An arginine on one of the target's helices stood out at this site, ringed by acidic side chains from the binder. The target was a DUF4411 family protein from Gammaproteobacteria, and the starting design was a 68-residue helical minibinder.

Target sequence: MDFSFDTSAFIEPAVRLYPRDLFEPHWVWVEKLINDGQIRCTELVRDELQASEDELYKWAMHQSELFVPIDEAIQTAVTDVIKHFPTLTDYHRDRSGADPWVIALSLANGKCPVVTYEKMGKNSAPRIPNACVYFGIECFTWVDVFRATKFS

Starting binder: MSEKLKKLKKEVKEEYEKLIKDIKEVTEELSEYKESPFYELMLQAFVKDLIDKFLNKVEYKIMKYFNQ

The predicted pose of the binder on its target:
């Protein structure tokens, strides 16, 4: 596993940067990377996609190896994430609160890059990029993934 | 105040230089697709993605400058 994707790493490309009807080769490449085991995301991202984007969620469910179940290593890692960033677990959202689990998946897998379109937050309201800086995890977007995997 | 502004200017310049380097490299990496009818669209998508990252980093540096 080489990349931990958050919810924005699916939504922003689909909605704005790489619309599927115009950028089919890019989505096919992402599907290849998922099938090869390089792209993974926590199963909590599935819940966020289900609440957000019907067509994108249907696409994601066809990617049989995309979603990683929570295991002991991930659970141990998420405890450390929440200890340092307790507000990442905002329970009042309509979504599952996948943010700390996205980072935990990276921590459990050699600090592989987290792929996200989230902006850095204030210290009082830290976001995924803030936590990644603290843990020494790189934040990638799709262009970084394609360059690292030599998109062809 | 002058020191803080000088630091901000330097950091933004460094991000801009990185953006230009990344655009140049992406253009070279995609050069084998020059004959594709989708070449311009592929290049545009990657450059837009890189510009988005640059703007987000600059916005954060500006936010920190005003909140120090």

Nothing was measured at the bench, so every structure and effect described here was a computed prediction. Each round made swaps in the parent sequence, the best binder up to that point.

## Round 1: F46N and D49L

Both swaps fell on the binder's second helix. F46 lay against target Y18, H26, V143, F146 and F151, while D49 hydrogen-bonded to target Y18, Y117, T141 and the V143 backbone. The pair was predicted to weaken binding greatly, and the parent stayed. No reliable complex emerged, plausibly because a hydrophobic patch received a polar group and a polar pocket received a hydrophobic one.

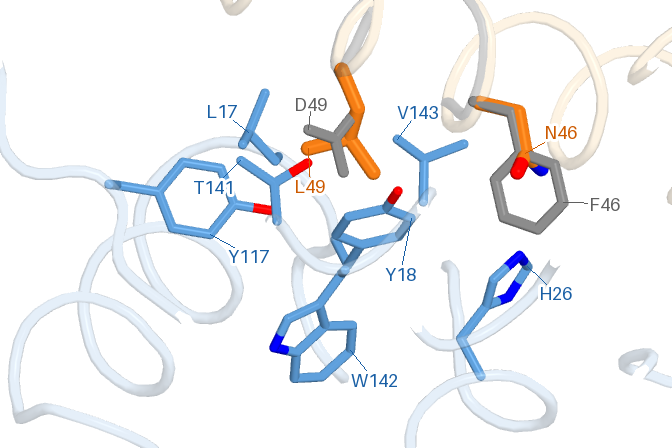
D49L and F46N on the parent's pose near target Y18, Y117 and V143, with old side chains gray, new ones orange and target residues blue. These views use one predicted model apiece and draw its polar contacts as dashes; only those that persist from model to model count as bonds in the text.

## Round 2: N67E

Binder N67, near the C-terminus, had no consistent target contact. When N67E was introduced, the prediction was tighter binding, and this variant became the parent sequence. The glutamate only grazed target K122, so longer-range charge attraction may have helped. Elsewhere, binder F46 lost touch with target F151, and binder K48 came near the similarly charged target R16.

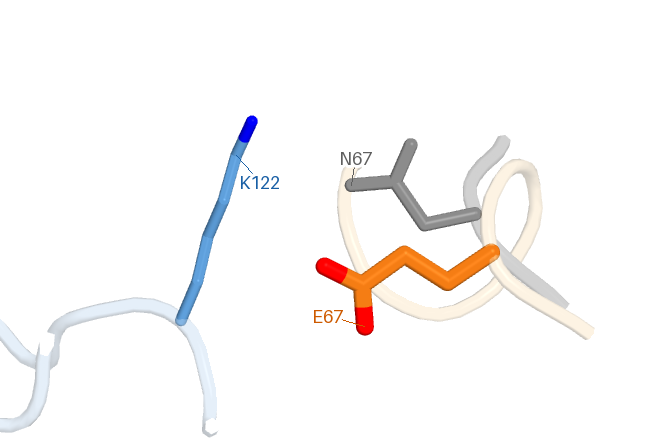
N67E beside target K122.

## Round 3: F46L and K53Y

Binder F46 now rested on target Y18, V143 and F146. Binder K53 hydrogen-bonded to target T141 and formed a salt bridge with D144. The modelled interaction suffered badly, and the variant, which could not be placed reliably, was dropped. Losing the ring at 46 or the charge at 53 could each have been responsible.

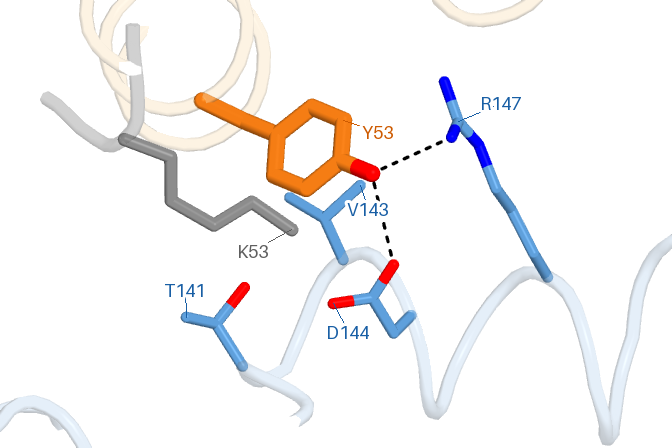
K53Y with target T141, V143, D144 and R147.

## Round 4: E29K and E67A

Binder E29, on the first helix, touched target F151 and paired with R147, the arginine ringed by acids. Binder E67 brushed target K122. With both swaps in place, the binder was predicted to hold far more loosely, so the parent stood. No dependable arrangement appeared. Lysine probably repelled R147, although its effect was not separated from that of E67A.

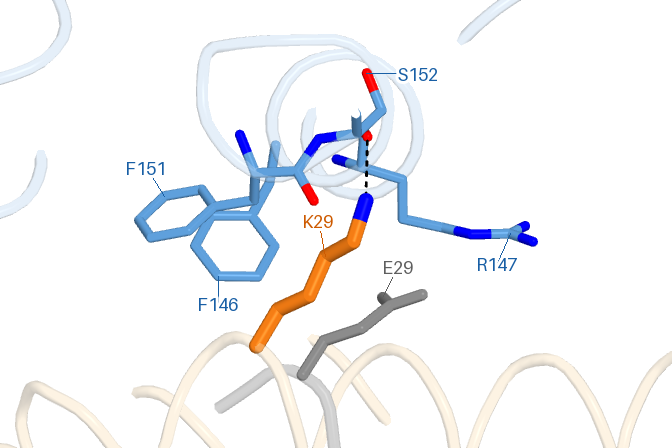
E29K near target F146, R147 and F151.

## Round 5: K53R

Binder K53 lay against target T141, hydrogen-bonded to it and paired with D144. K53R weakened predicted binding and was not kept. Arginine preserved the hydrogen bond and salt bridge but lost the packing against T141, suggesting that lysine's shape mattered as well as its charge.

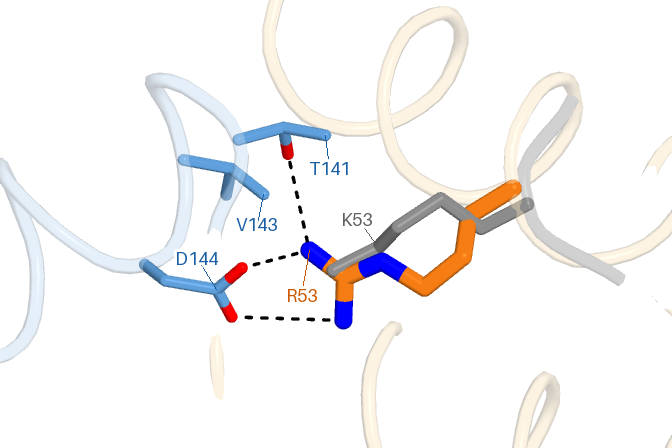
K53R with target T141, V143 and D144.

## Round 6: E29A and F46N

Binder E29 paired with target R147, and binder F46 sat among target Y18, V143 and F146. Introducing these swaps gave much looser computed binding, leaving the parent in place. The variant had no trustworthy bound position, perhaps because it gave up a salt bridge and hydrophobic packing together.

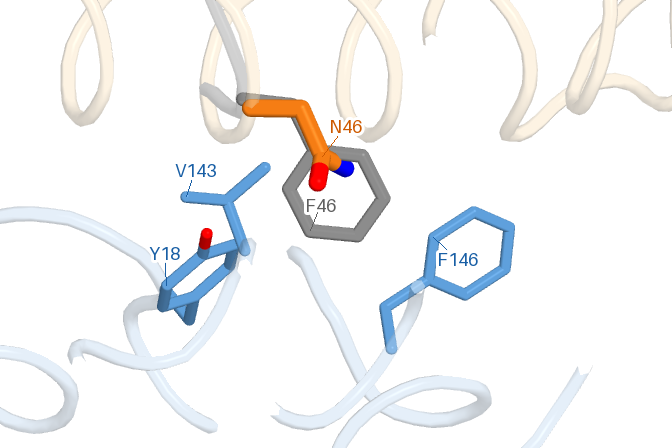
F46N overlaid on the parent's pose, with target Y18, V143 and F146.

## Round 7: D49T and M63H

Binder D49 hydrogen-bonded to target Y117, T141 and the V143 backbone, while binder M63 leaned on target K122. The predicted interaction suffered severely, and both swaps were discarded. No reliable contacts could be read. Threonine, uncharged and short, probably could not replace the carboxylate, though histidine may also have contributed.

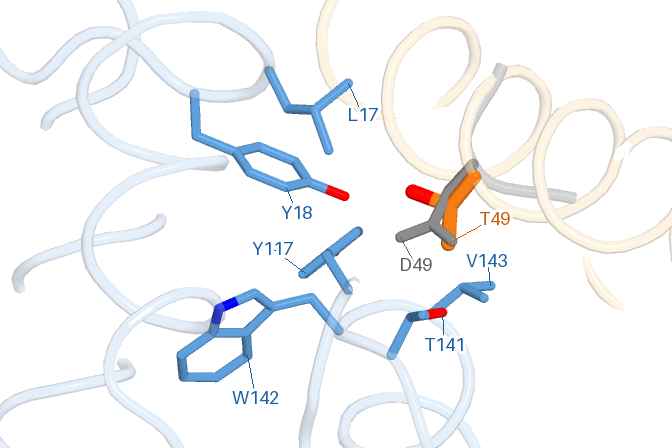
D49T on the parent's pose, near target Y117, T141 and V143.

## Round 8: L41M and D49I

Binder L41 touched target F23, and binder D49 occupied the polar pocket at target Y117 and T141. Once it carried these swaps, the binder was expected to bind far more loosely, and the parent remained. The complex was left uncertain. Methionine was a mild change, so the likelier cause was isoleucine, whose side chain cannot hydrogen-bond.

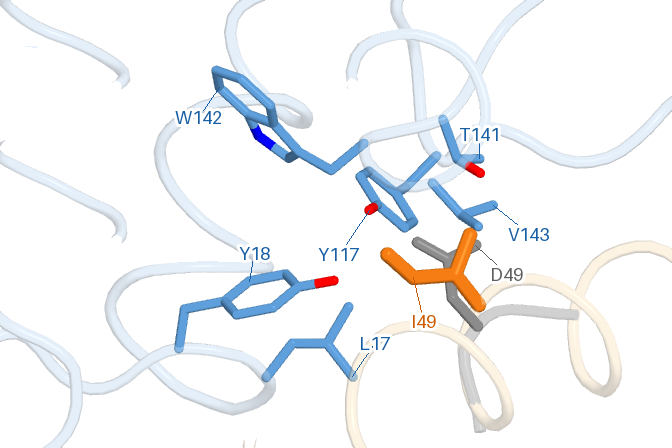
D49I on the parent's pose, among target Y18, Y117, T141 and V143.

## Round 9: E25Q

Binder E25, a helical turn from E29, also formed a salt bridge with target R147. E25Q weakened modelled binding and was set aside. Glutamine still hydrogen-bonded to R147, which suggested that the charge itself mattered. New contacts from binder Y33 to target S152, and from binder M42 and F46 to target F151, did not compensate.

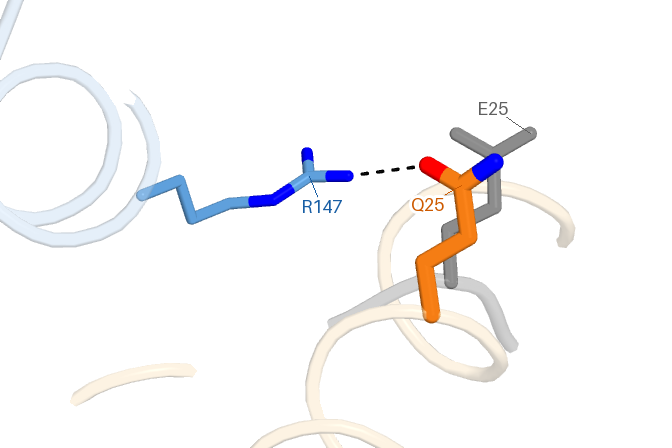
E25Q beside target R147.

## Round 10: E25K and F46I

Binder E25 paired with target R147, while binder F46 covered target Y18, V143 and F146. When these swaps went in, predicted binding became much looser, and neither was retained. The binder found no convincing placement. Lysine likely repelled the arginine, and isoleucine may have fitted the aromatic patch poorly.

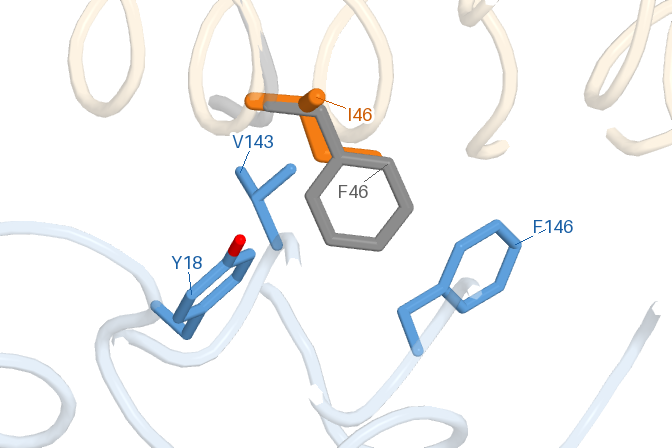
F46I with target Y18, V143 and F146.

## Round 11: D22K and F46R

Binder D22 was another salt-bridge partner of target R147, and binder F46 filled the neighboring hydrophobic patch. The computed interaction suffered heavily, so the parent was unchanged. No credible complex formed. Both swaps added positive charge near R147, and arginine probably also suited the patch badly.

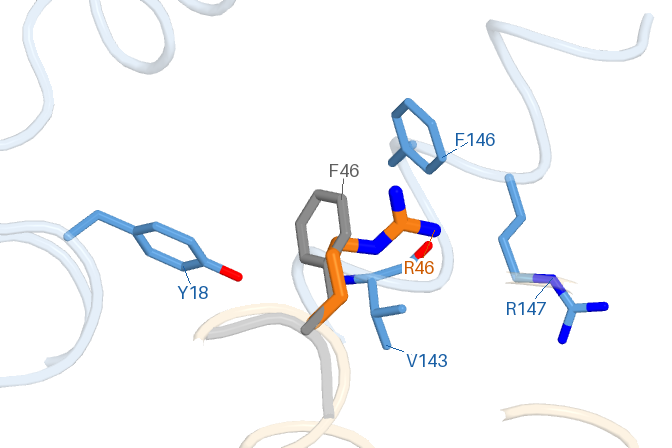
F46R on the parent's pose, near target Y18, V143, F146 and R147.

## Round 12: E25A and L30K

On the binder's first helix, E25 paired with target R147 and L30 touched target F146. With these swaps made, the binder was predicted to bind more loosely, and the variant was dropped. Alanine scarcely reached R147 and lysine made no lasting contact, although binder L41 picked up target L22. The lost salt bridge was a likely cause, as with E25Q, but the share due to L30K was unknown.

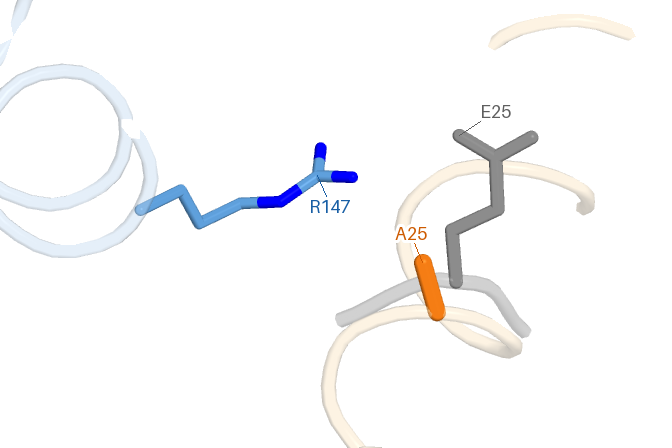
E25A beside target R147.

## Round 13: E29Y

Binder E29 lay against target F151 and R147, forming a salt bridge with the latter. E29Y sharply weakened predicted binding and was rejected. No dependable structure was obtained. This single swap suggested that position 29 needed its negative charge, consistent with the lysine and alanine variants, though tyrosine's bulk may also have interfered.

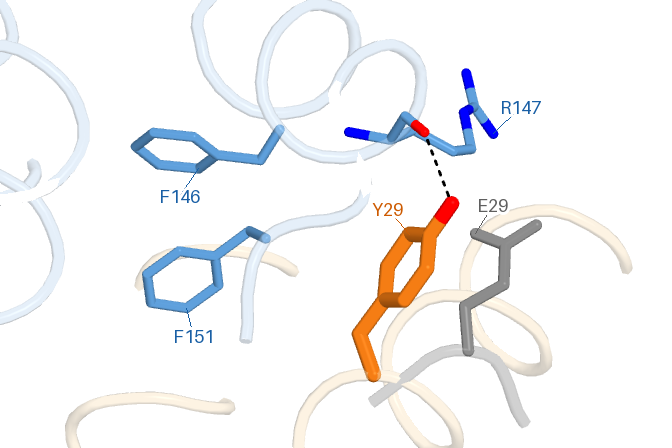
E29Y with target F146, R147 and F151.

## Round 14: F46P

Binder F46 reached from the second helix to target Y18, V143 and F146. Introducing F46P produced far looser modelled binding, and the parent stayed. Proline touched only V143, while binder L30 gained contact with target F151 and binder Y33 with target S152. Lost aromatic packing was a plausible cause shared by every swap at 46, and proline may also have strained the helix.

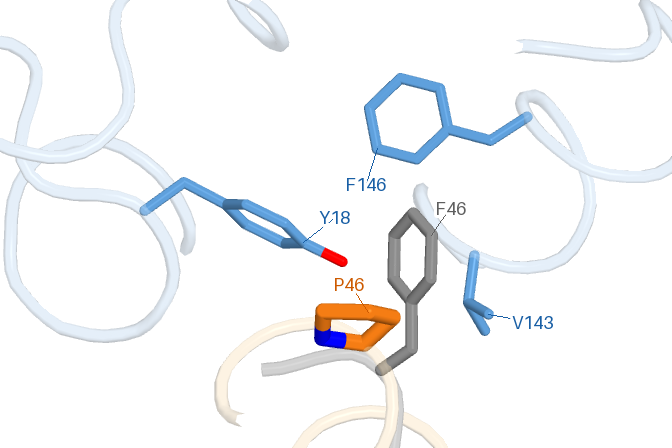
F46P with target Y18, V143 and F146.

## Round 15: K53T and E59Q

Binder K53 engaged target T141 and D144, and binder E59 formed a salt bridge with target K119. The predicted interaction suffered greatly, and neither swap was carried forward. The bound position was unresolved. Each swap removed a charge that complemented the target, so either or both could have mattered.

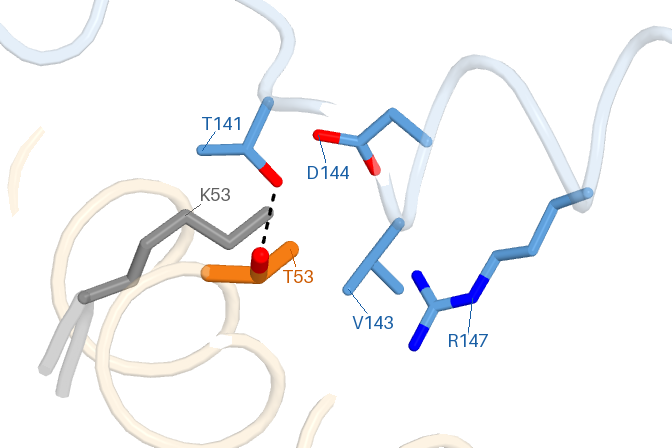
K53T near target T141, V143 and D144.

## Round 16: D49E and L50Y

Binder D49 hydrogen-bonded to target Y117, T141 and the V143 backbone, and binder L50 rested on V143. Once these swaps were made, the binder was predicted to bind more tightly, and the variant became the parent sequence.

E49 kept those hydrogen bonds, added one to target Y18, and pressed against L17 and Y18. Y50 stayed on V143 and hydrogen-bonded to target R147. Elsewhere, binder Y33 gained a hydrogen bond to the target F151 backbone and contact with S152, binder M42 met F151, and binder D22 lost its salt bridge to R147. The longer acid may have filled the pocket better while tyrosine combined packing with a polar tip, but neither swap was tested alone.

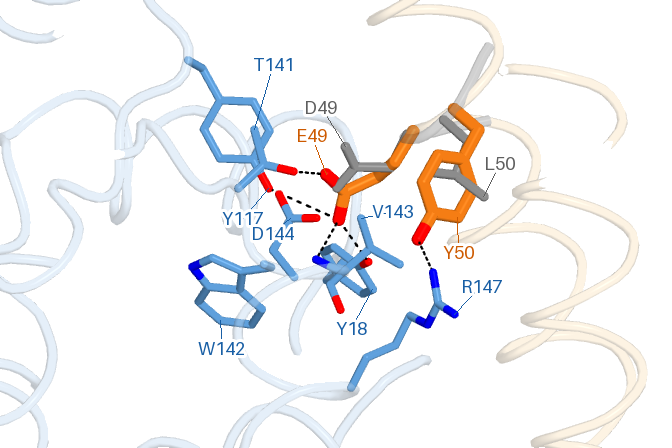
D49E and L50Y with target Y18, Y117, T141, V143 and R147.

## The resulting design

The best design carried N67E, D49E and L50Y. Its predicted binding was far better than that of the start, and its interface was modelled with confidence.

Final binder: MSEKLKKLKKEVKEEYEKLIKDIKEVTEELSEYKESPFYELMLQAFVKEYIDKFLNKVEYKIMKYFEQ

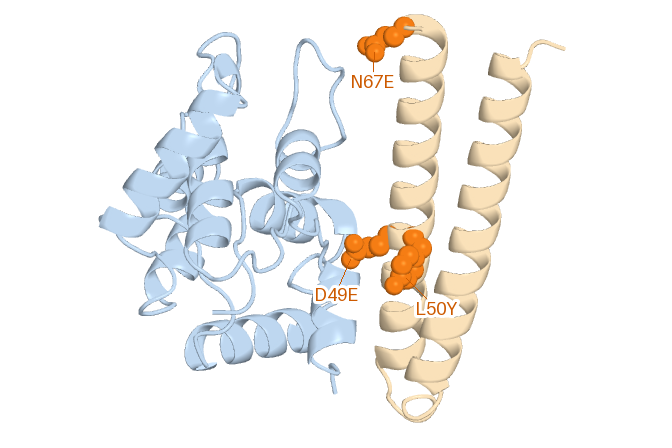
The whole final complex, with the target pale blue, the binder pale orange and side chains changed from the start as orange spheres.

## What this target wanted

The predictions favored a core on the binder's second helix: phenylalanine at 46 against target Y18, V143 and F146, an acid at 49 for target Y18, Y117, T141 and the V143 backbone, and lysine at 53 for target T141 and D144. Glutamate at 49 together with tyrosine at 50 did best. They also favored glutamates at binder positions 25 and 29 around target R147, and at 67 near target K122. The salt bridge from binder D22 appeared dispensable in the final design.

Single swaps argued against neutralizing binder position 25 and against tyrosine at 29, proline at 46 or even arginine at 53. Paired swaps suggested, less directly, avoiding positive charge near target R147, other nonaromatic side chains at binder position 46, and uncharged ones at 49.